# Mutating a minibinder against a BrnT family toxin

The target is a bacterial BrnT family toxin: MRITFDPTKRDKTLSERGLDFDDAALIFAGVTLEVEDTRKDYDEMRVICYGLLEGRMIVVGYTPRGADRHVFSMRKANEREQKRIAPLLKV

The starting binder is: NPLDFFLYLKLRFAPGESDKEMIERRENVKKAAMRILREEGASEEELREADEFFTRQLEELKRELQ

Computed backbone of the complex, before any changes:
Amino acid sequence: MRITFDPTKRDKTLSERGLDFDDAALIFAGVTLEVEDTRKDYDEMRVICYGLLEGRMIVVGYTPRGADRHVFSMRKANEREQKRIAPLLKV
Amino acid sequence: NPLDFFLYLKLRFAPGESDKEMIERRENVKKAAMRILREEGASEEELREADEFFTRQLEELKRELQ
């Protein structure tokens, strides 16, 4: 599985949030929980992925493109997400 | 609907997990999710639907591993 992304969006997210889209590969290599956004039938499916990076819960937004994952978003999980998801990831 | 969040979650396994580890993780995820749903006030009907969903997911995994 390969990761792709918009380099401009990657640089912006890194500078503003301290999260590097390249590190999504480390998150995807671990146990993850995903939610599909199926409310609308756009040209491409969107997936919200919860996983761990250096013990921190990170939320990765990506679009599947064949065997590749196109990352468009990366952020820390908020407090509510941590309460609901952390017990599931740490089992 | 609190149930929707859990019903649409998909667990992905780390590379190199054994079949036994994958089954155990899925079982533990079900247990944890059911506990959280109950704590959040899910109705008996919602708990039944969640149990059926997670049971189906576990059976599907076991078939894939055979």

All structures and binding outcomes here are computed from models of the complex, not measured.

## Y8R, A14N, I36Y and E40Q

Q: The template, meaning the best design so far, is initially the starting binder. Its Tyr8 grazes target Glu34 and Val35, Ala14 rests on target Gly30, Ile36 meets target Pro87, and Glu40 forms a salt bridge with target Arg84. How do these mutations change predicted affinity?

A: They probably lower it. The variant cannot be placed reliably on the target, and no single mutation can be blamed.

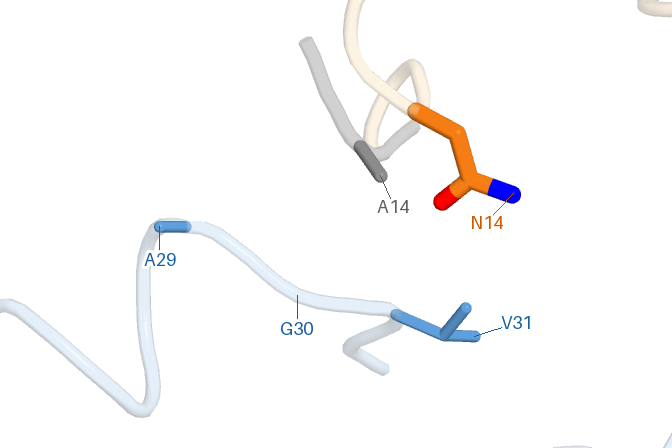
A14N is shown with the old side chain gray, the new one orange, and target Ala29, Gly30 and Val31 blue. Dashes in these pictures mark polar contacts in a single prediction; some don't hold up in repeat predictions, and the text doesn't count them.

## F5W, F6W, K10H and L11T

Q: Binder Phe5 contacts target Arg84 and Ile85, and Phe6 contacts target Leu88. In the binder's strand, Lys10 pairs backbones with target Glu34, and Leu11 touches target Leu33. Is this variant predicted to bind worse than the template?

A: Yes, and its position is uncertain. Bulkier rings may crowd the target's helix, or threonine may cover Leu33 poorly.

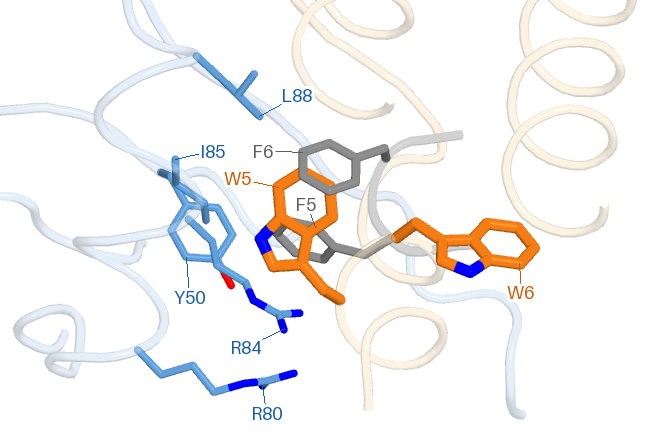
F5W and F6W appear near target Tyr50, Arg84, Ile85 and Leu88.

## P2R, V29A, R35N and E40F

Q: Binder Pro2 and Arg35 skim target Arg84 and Pro87, respectively. Binder Val29 contacts target Val91, and Glu40 pairs with target Arg84. Would this variant bind less well than the template?

A: Yes, less well by prediction, with no dependable placement. Removing an acid and adding a positive charge near target Arg84 may contribute.

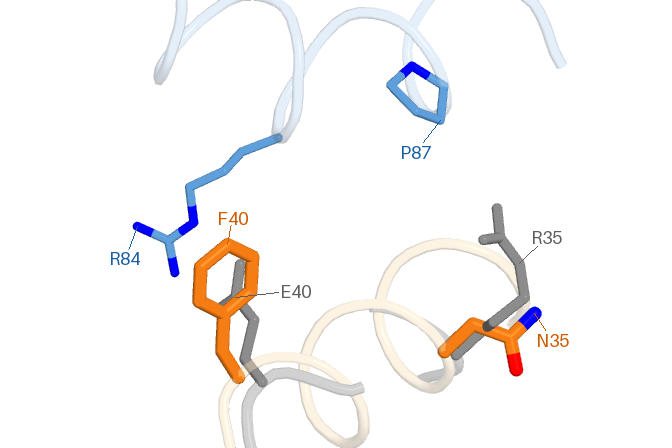
E40F and R35N are overlaid on the template's pose beside target Arg84 and Pro87.

## Y8R

Q: Binder Tyr8, in the first helix, only brushes target Glu34 and Val35. How would Y8R alone change the interaction?

A: It is predicted to strengthen it greatly, and this variant becomes the template. Arg8 lies against target Val35 and hydrogen-bonds to target Thr38 and the Glu36 backbone. The gain may come from these bonds, from removing a poorly suited tyrosine, or both. Y8R also belongs to the first, losing variant, so a group can hide a helpful mutation.

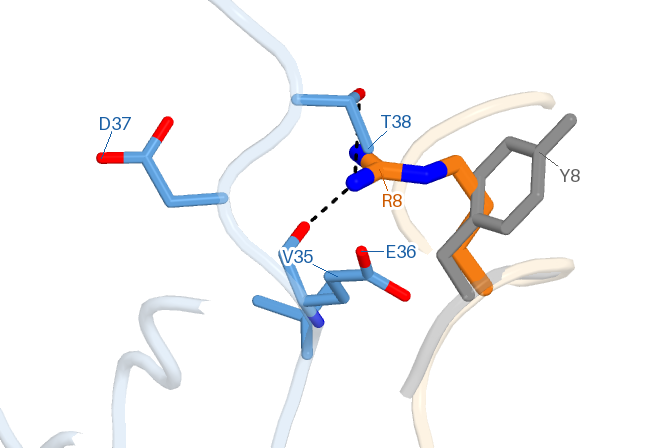
Y8R appears beside target Val35, Glu36 and Thr38.

## L9R, R12L, V29I and A32Y

Q: Binder Leu9 touches target Leu33 and Val35. Binder Arg12 pairs backbones with target Thr32 and forms a salt bridge with target Glu34. Binder Val29 contacts target Leu88, while Ala32 grazes target Pro87 and Leu88. Do these mutations hurt or help?

A: They hurt predicted binding badly, leaving no reliable arrangement. A charge against a hydrophobic patch and a lost salt bridge are both plausible causes.

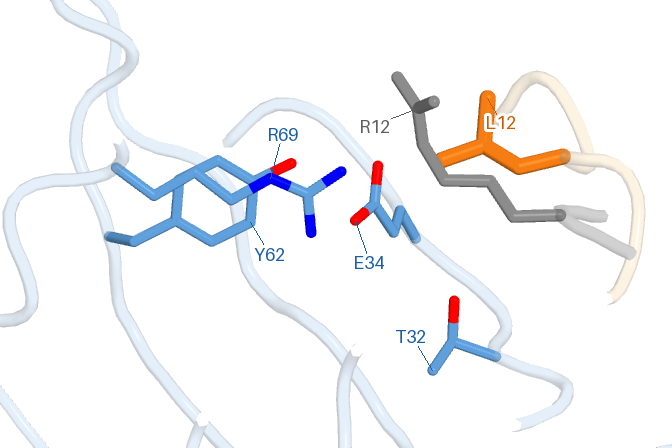
R12L is overlaid on the template's pose near target Thr32, Glu34, Tyr62 and Arg69.

## R12K, F13L, A14L and E40Y

Q: Binder Arg12 and Glu40 form salt bridges with target Glu34 and Arg84, respectively. Binder Ala14 rests on target Gly30, which binder Phe13 scarcely reaches. True or false: this variant and the template bind about equally?

A: False; predicted binding is far worse, and the placement is unclear. Lysine preserves a charge, but tyrosine cannot make Glu40's salt bridge, and Leu14 may crowd the target's loop.

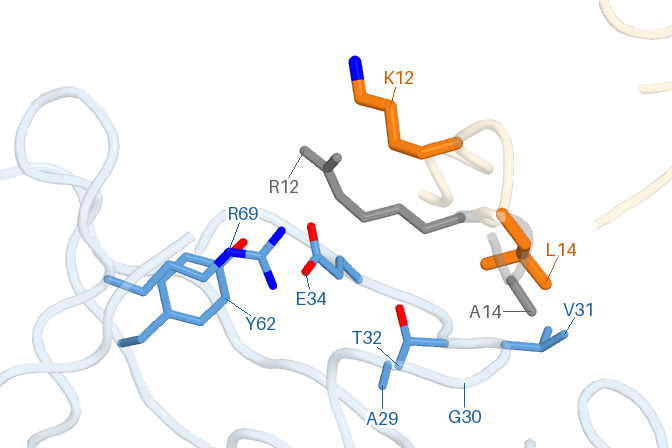
R12K and A14L are overlaid on the template's pose near target Gly30, Thr32 and Glu34.

## P2L

Q: Binder Pro2, at the start of the first helix, lightly touches target Arg84. How does P2L change predicted affinity?

A: It probably raises it, and P2L joins the template. Leu2 settles against Arg84 as binder Phe5 loses that contact, and binder Ala32 gains contact with target Leu88. Leucine's longer reach may suit the hydrocarbon stretch of the arginine side chain.

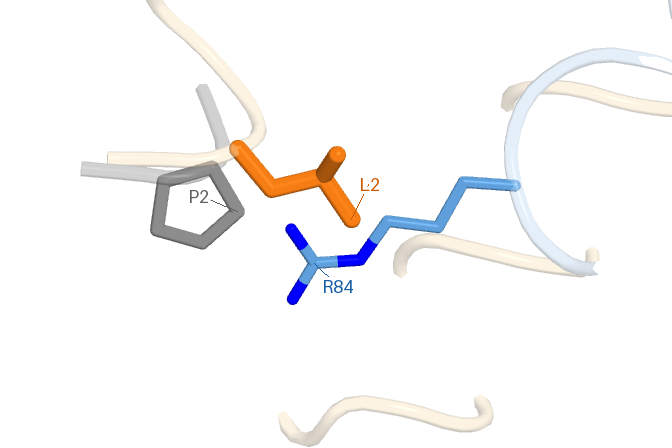
P2L appears beside target Arg84.

## F13R

Q: Binder Phe13 sits in a loop without lasting target contact. Is the F13R variant worse at binding than the template?

A: Yes, far worse in the prediction. Arg13 also stays off the target, but binder Arg12 loses its backbone bond to target Thr32, and Ala14 leaves target Gly30. Phenylalanine may support the shape of this segment from within the binder.

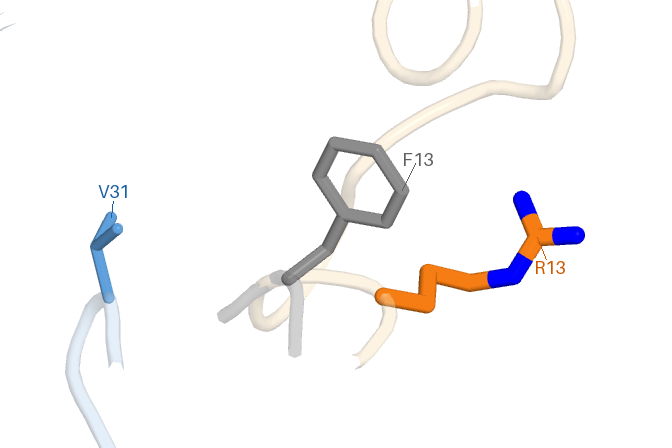
F13R is shown with target Val31.

## L11I, R25M, N28F and A32Q

Q: Binder Leu11 touches target Leu33, and Arg25 touches target Val31 and Val91. Binder Asn28 hydrogen-bonds to the target backbone at Pro87, Leu88 and Lys90, while Ala32 contacts target Pro87 and Leu88. Would this variant bind less well?

A: Yes, it is expected to. Ile11 retains Leu33, but Met25 keeps only Val31, and Gln32 only Pro87. Phe28 leans on Leu88 and Lys90 without the hydrogen bonds. A looser fit around the target's helix may be responsible.

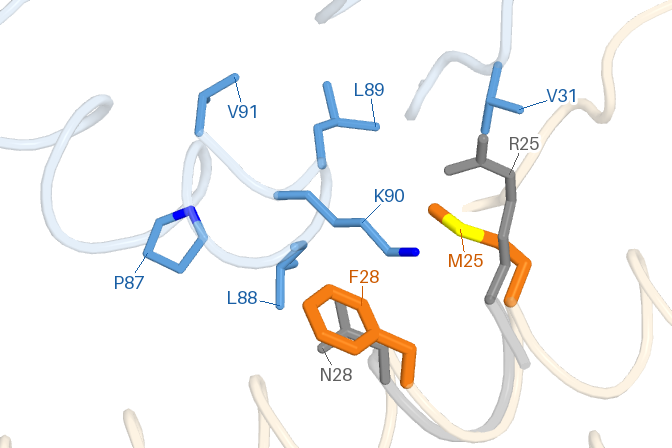
N28F and R25M appear near target Val31, Leu88, Lys90 and Val91.

## R25Q

Q: Binder Arg25, in the second helix, lies against target Val31 and Val91. How would R25Q change the modelled interaction?

A: It likely wouldn't change it, so the template keeps arginine. Gln25 still touches Val31, suggesting that a positive charge is unnecessary here.

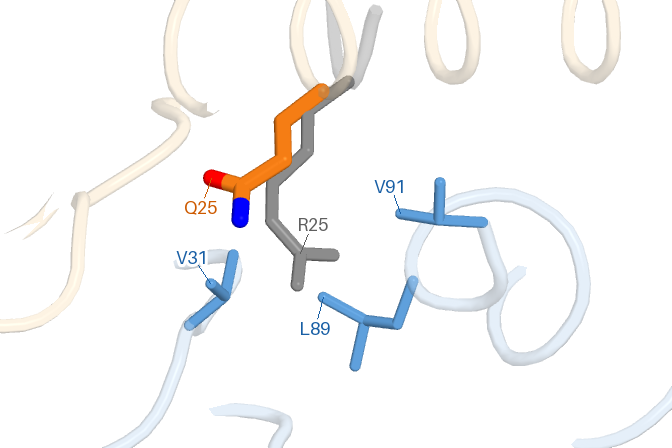
R25Q appears near target Val31, Leu89 and Val91.

## L9I, K10L, R12I and V29A

Q: Binder Leu9 covers target Leu33, Val35 and Tyr50, and Val29 touches target Leu88. Binder Lys10 and Arg12 pair backbones with target Glu34 and Thr32, with Arg12 also forming a salt bridge to Glu34. Do these mutations hurt or help?

A: They greatly hurt predicted binding. Leu10 gains packing, including against target Met45 and Val47, and Ala29 retains Leu88. However, Ile9 loses Tyr50, and Ile12 exchanges its backbone bond and salt bridge for contact with Leu33. The altered strand pairing may outweigh the added packing.

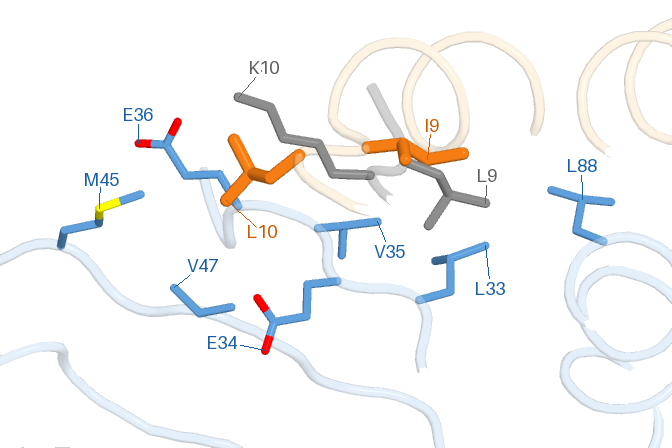
L9I and K10L appear near target Leu33, Val35, Met45 and Val47.

## R12D

Q: Binder Arg12 holds target Thr32 by its backbone and target Glu34 by its side chain. True or false: the R12D variant and the template bind about equally?

A: False; computed binding is far worse, with no trustworthy placement. Aspartate probably turns attraction to Glu34 into repulsion.

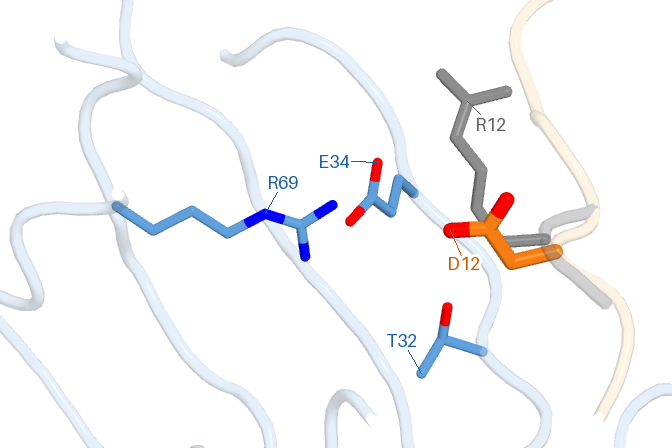
R12D is shown with target Thr32, Glu34 and Arg69.

## R35V

Q: Binder Arg35, in the second helix, just skims target Pro87. How does R35V change predicted affinity?

A: It probably leaves it unchanged, and the template stays. Val35 makes no lasting target contact, so this position seems peripheral.

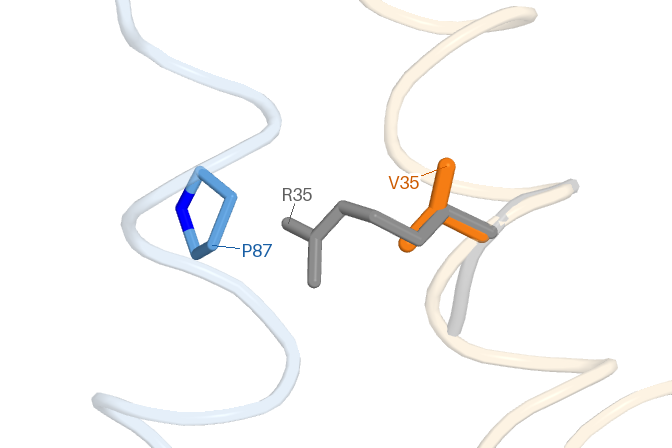
R35V is shown with target Pro87.

## F5L, P15M, E27K and I36V

Q: Binder Phe5 contacts target Tyr50 and Ile85, and Pro15 grazes target Ala29. Binder Glu27 has no steady target partner, while Ile36 touches target Arg84 and Pro87. Is this variant worse at binding than the template?

A: No, it is predicted to be better, and it becomes the template. Met15 pairs backbones with Ala29, Val36 keeps isoleucine's contacts, Leu5 only brushes the target, and Lys27 stays clear. Binder Glu40 adds a salt bridge to target Lys83. Replacing proline frees a backbone NH, which may help, but no mutation can be credited alone.

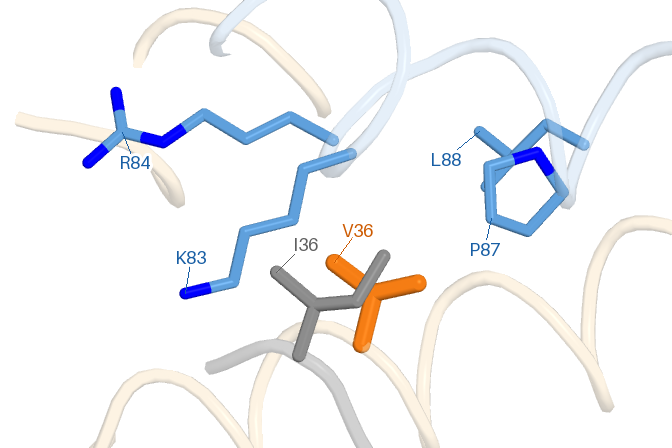
I36V appears near target Lys83, Arg84, Pro87 and Leu88.

## R25D

Q: Binder Arg25 now rests on target Val31. Would the R25D variant bind less well than the template?

A: Yes, far less well in the model, which cannot place it reliably. Since glutamine is tolerated, the likely problem is a short, negatively charged side chain beside a hydrophobic surface.

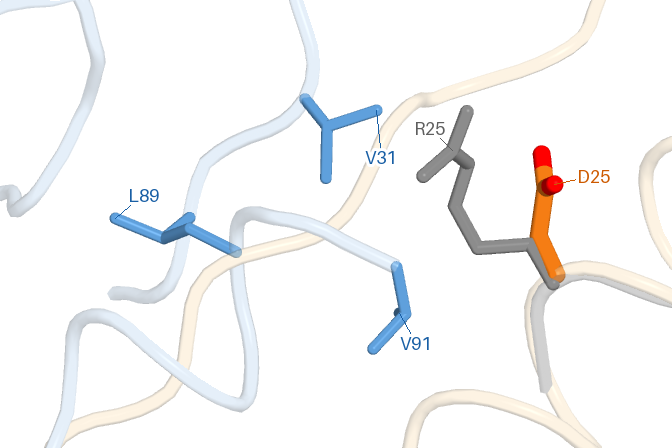
R25D is overlaid on the template's pose near target Val31, Leu89 and Val91.

## R8H

Q: Binder Arg8 touches target Val35 and hydrogen-bonds to the backbone of target Glu36. How would R8H change the predicted interaction?

A: It likely wouldn't change it, and Arg8 stays. His8 only grazes target Glu34 and Val35, so the contacts do not explain the tie. Perhaps removing tyrosine matters more than arginine's bonds, or the current template depends less on them.

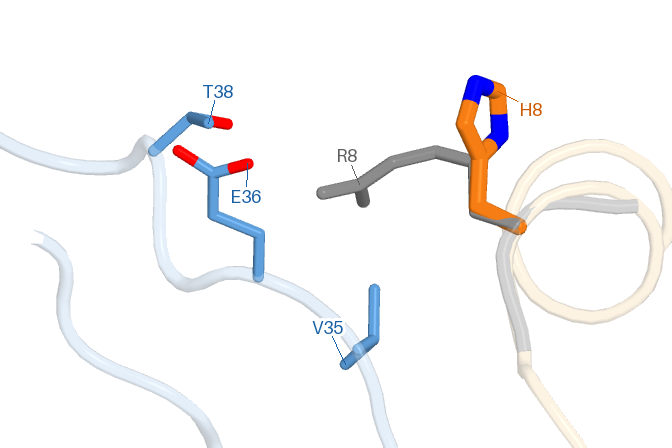
R8H appears near target Val35, Glu36 and Thr38.

## L9H

Q: Binder Leu9, in the loop before the strand, covers target Leu33, Val35 and Tyr50. Does L9H hurt or help?

A: It hurts predicted binding. His9 retains only Leu33, which binder Leu11 no longer touches. A polar ring probably suits this hydrophobic patch less well than leucine.

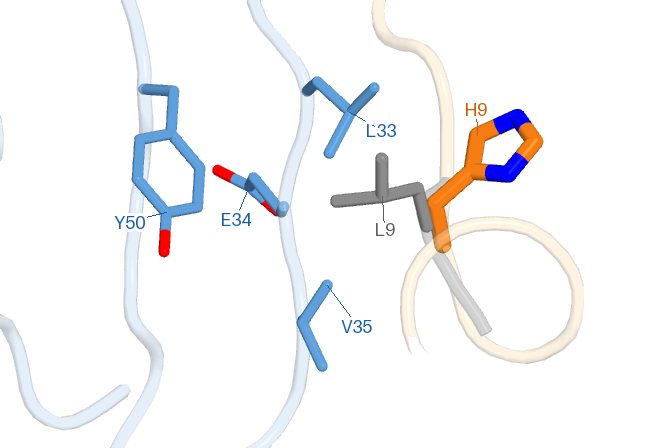
L9H appears near target Leu33, Val35 and Tyr50.

## D19P

Q: Binder Asp19, early in the second helix, makes no lasting target contact. True or false: the D19P variant and the template bind about equally?

A: True, according to the prediction, and the template is unchanged. Pro19 also stays off the target, and helices often tolerate proline near their start.

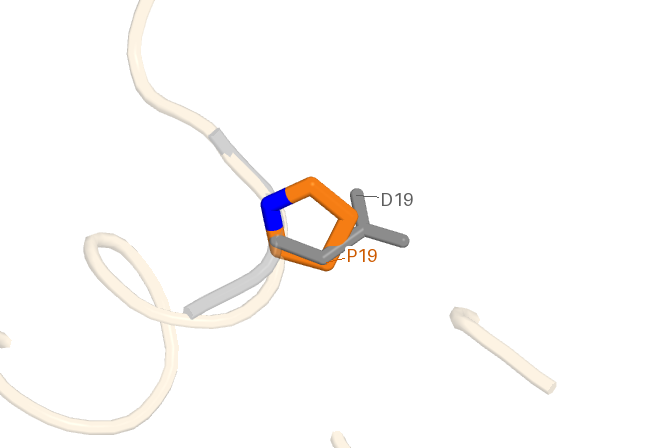
D19P is shown with no target residue close enough to draw.

## What this target wants from a binder

The best design carries P2L, F5L, Y8R, P15M, E27K and I36V, and is predicted to bind far better than the start: NLLDLFLRLKLRFAMGESDKEMIERRKNVKKAAMRVLREEGASEEELREADEFFTRQLEELKRELQ

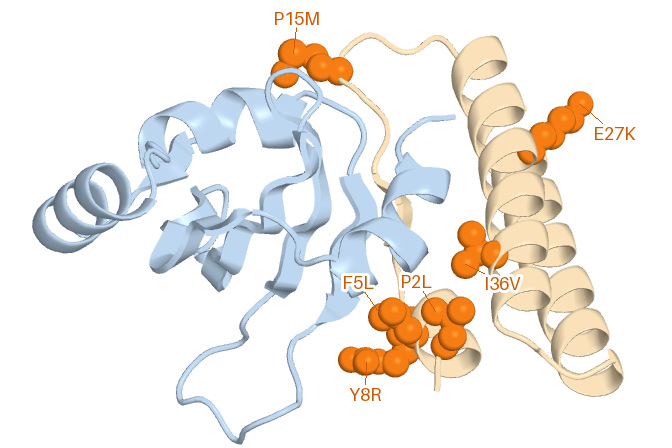
The final complex shows the target in pale blue, the binder in pale orange, and side chains that differ from the start as orange spheres.

The predictions favor backbone pairing from binder Lys10, Arg12 and Met15 to target Glu34, Thr32 and Ala29, respectively. They also favor arginine at binder position 12 for the salt bridge to target Glu34, and leucines at 9 and 11 over the hydrophobic patch around target Leu33. Binder position 8 does better with arginine than tyrosine, and also accepts histidine.

Against the target's helix, the favored design uses nonpolar side chains: binder Leu2 and Val36 on target Arg84, and binder Phe6, Val29, Ala32 and Ala33 around target Leu88. Acidic binder Glu40 complements target Lys83 and Arg84. Binder position 25 accepts arginine or glutamine against target Val31.

The predictions argue against aspartate at binder positions 12 and 25, histidine at 9, and arginine at 13, where even a residue without steady target contact appears to matter.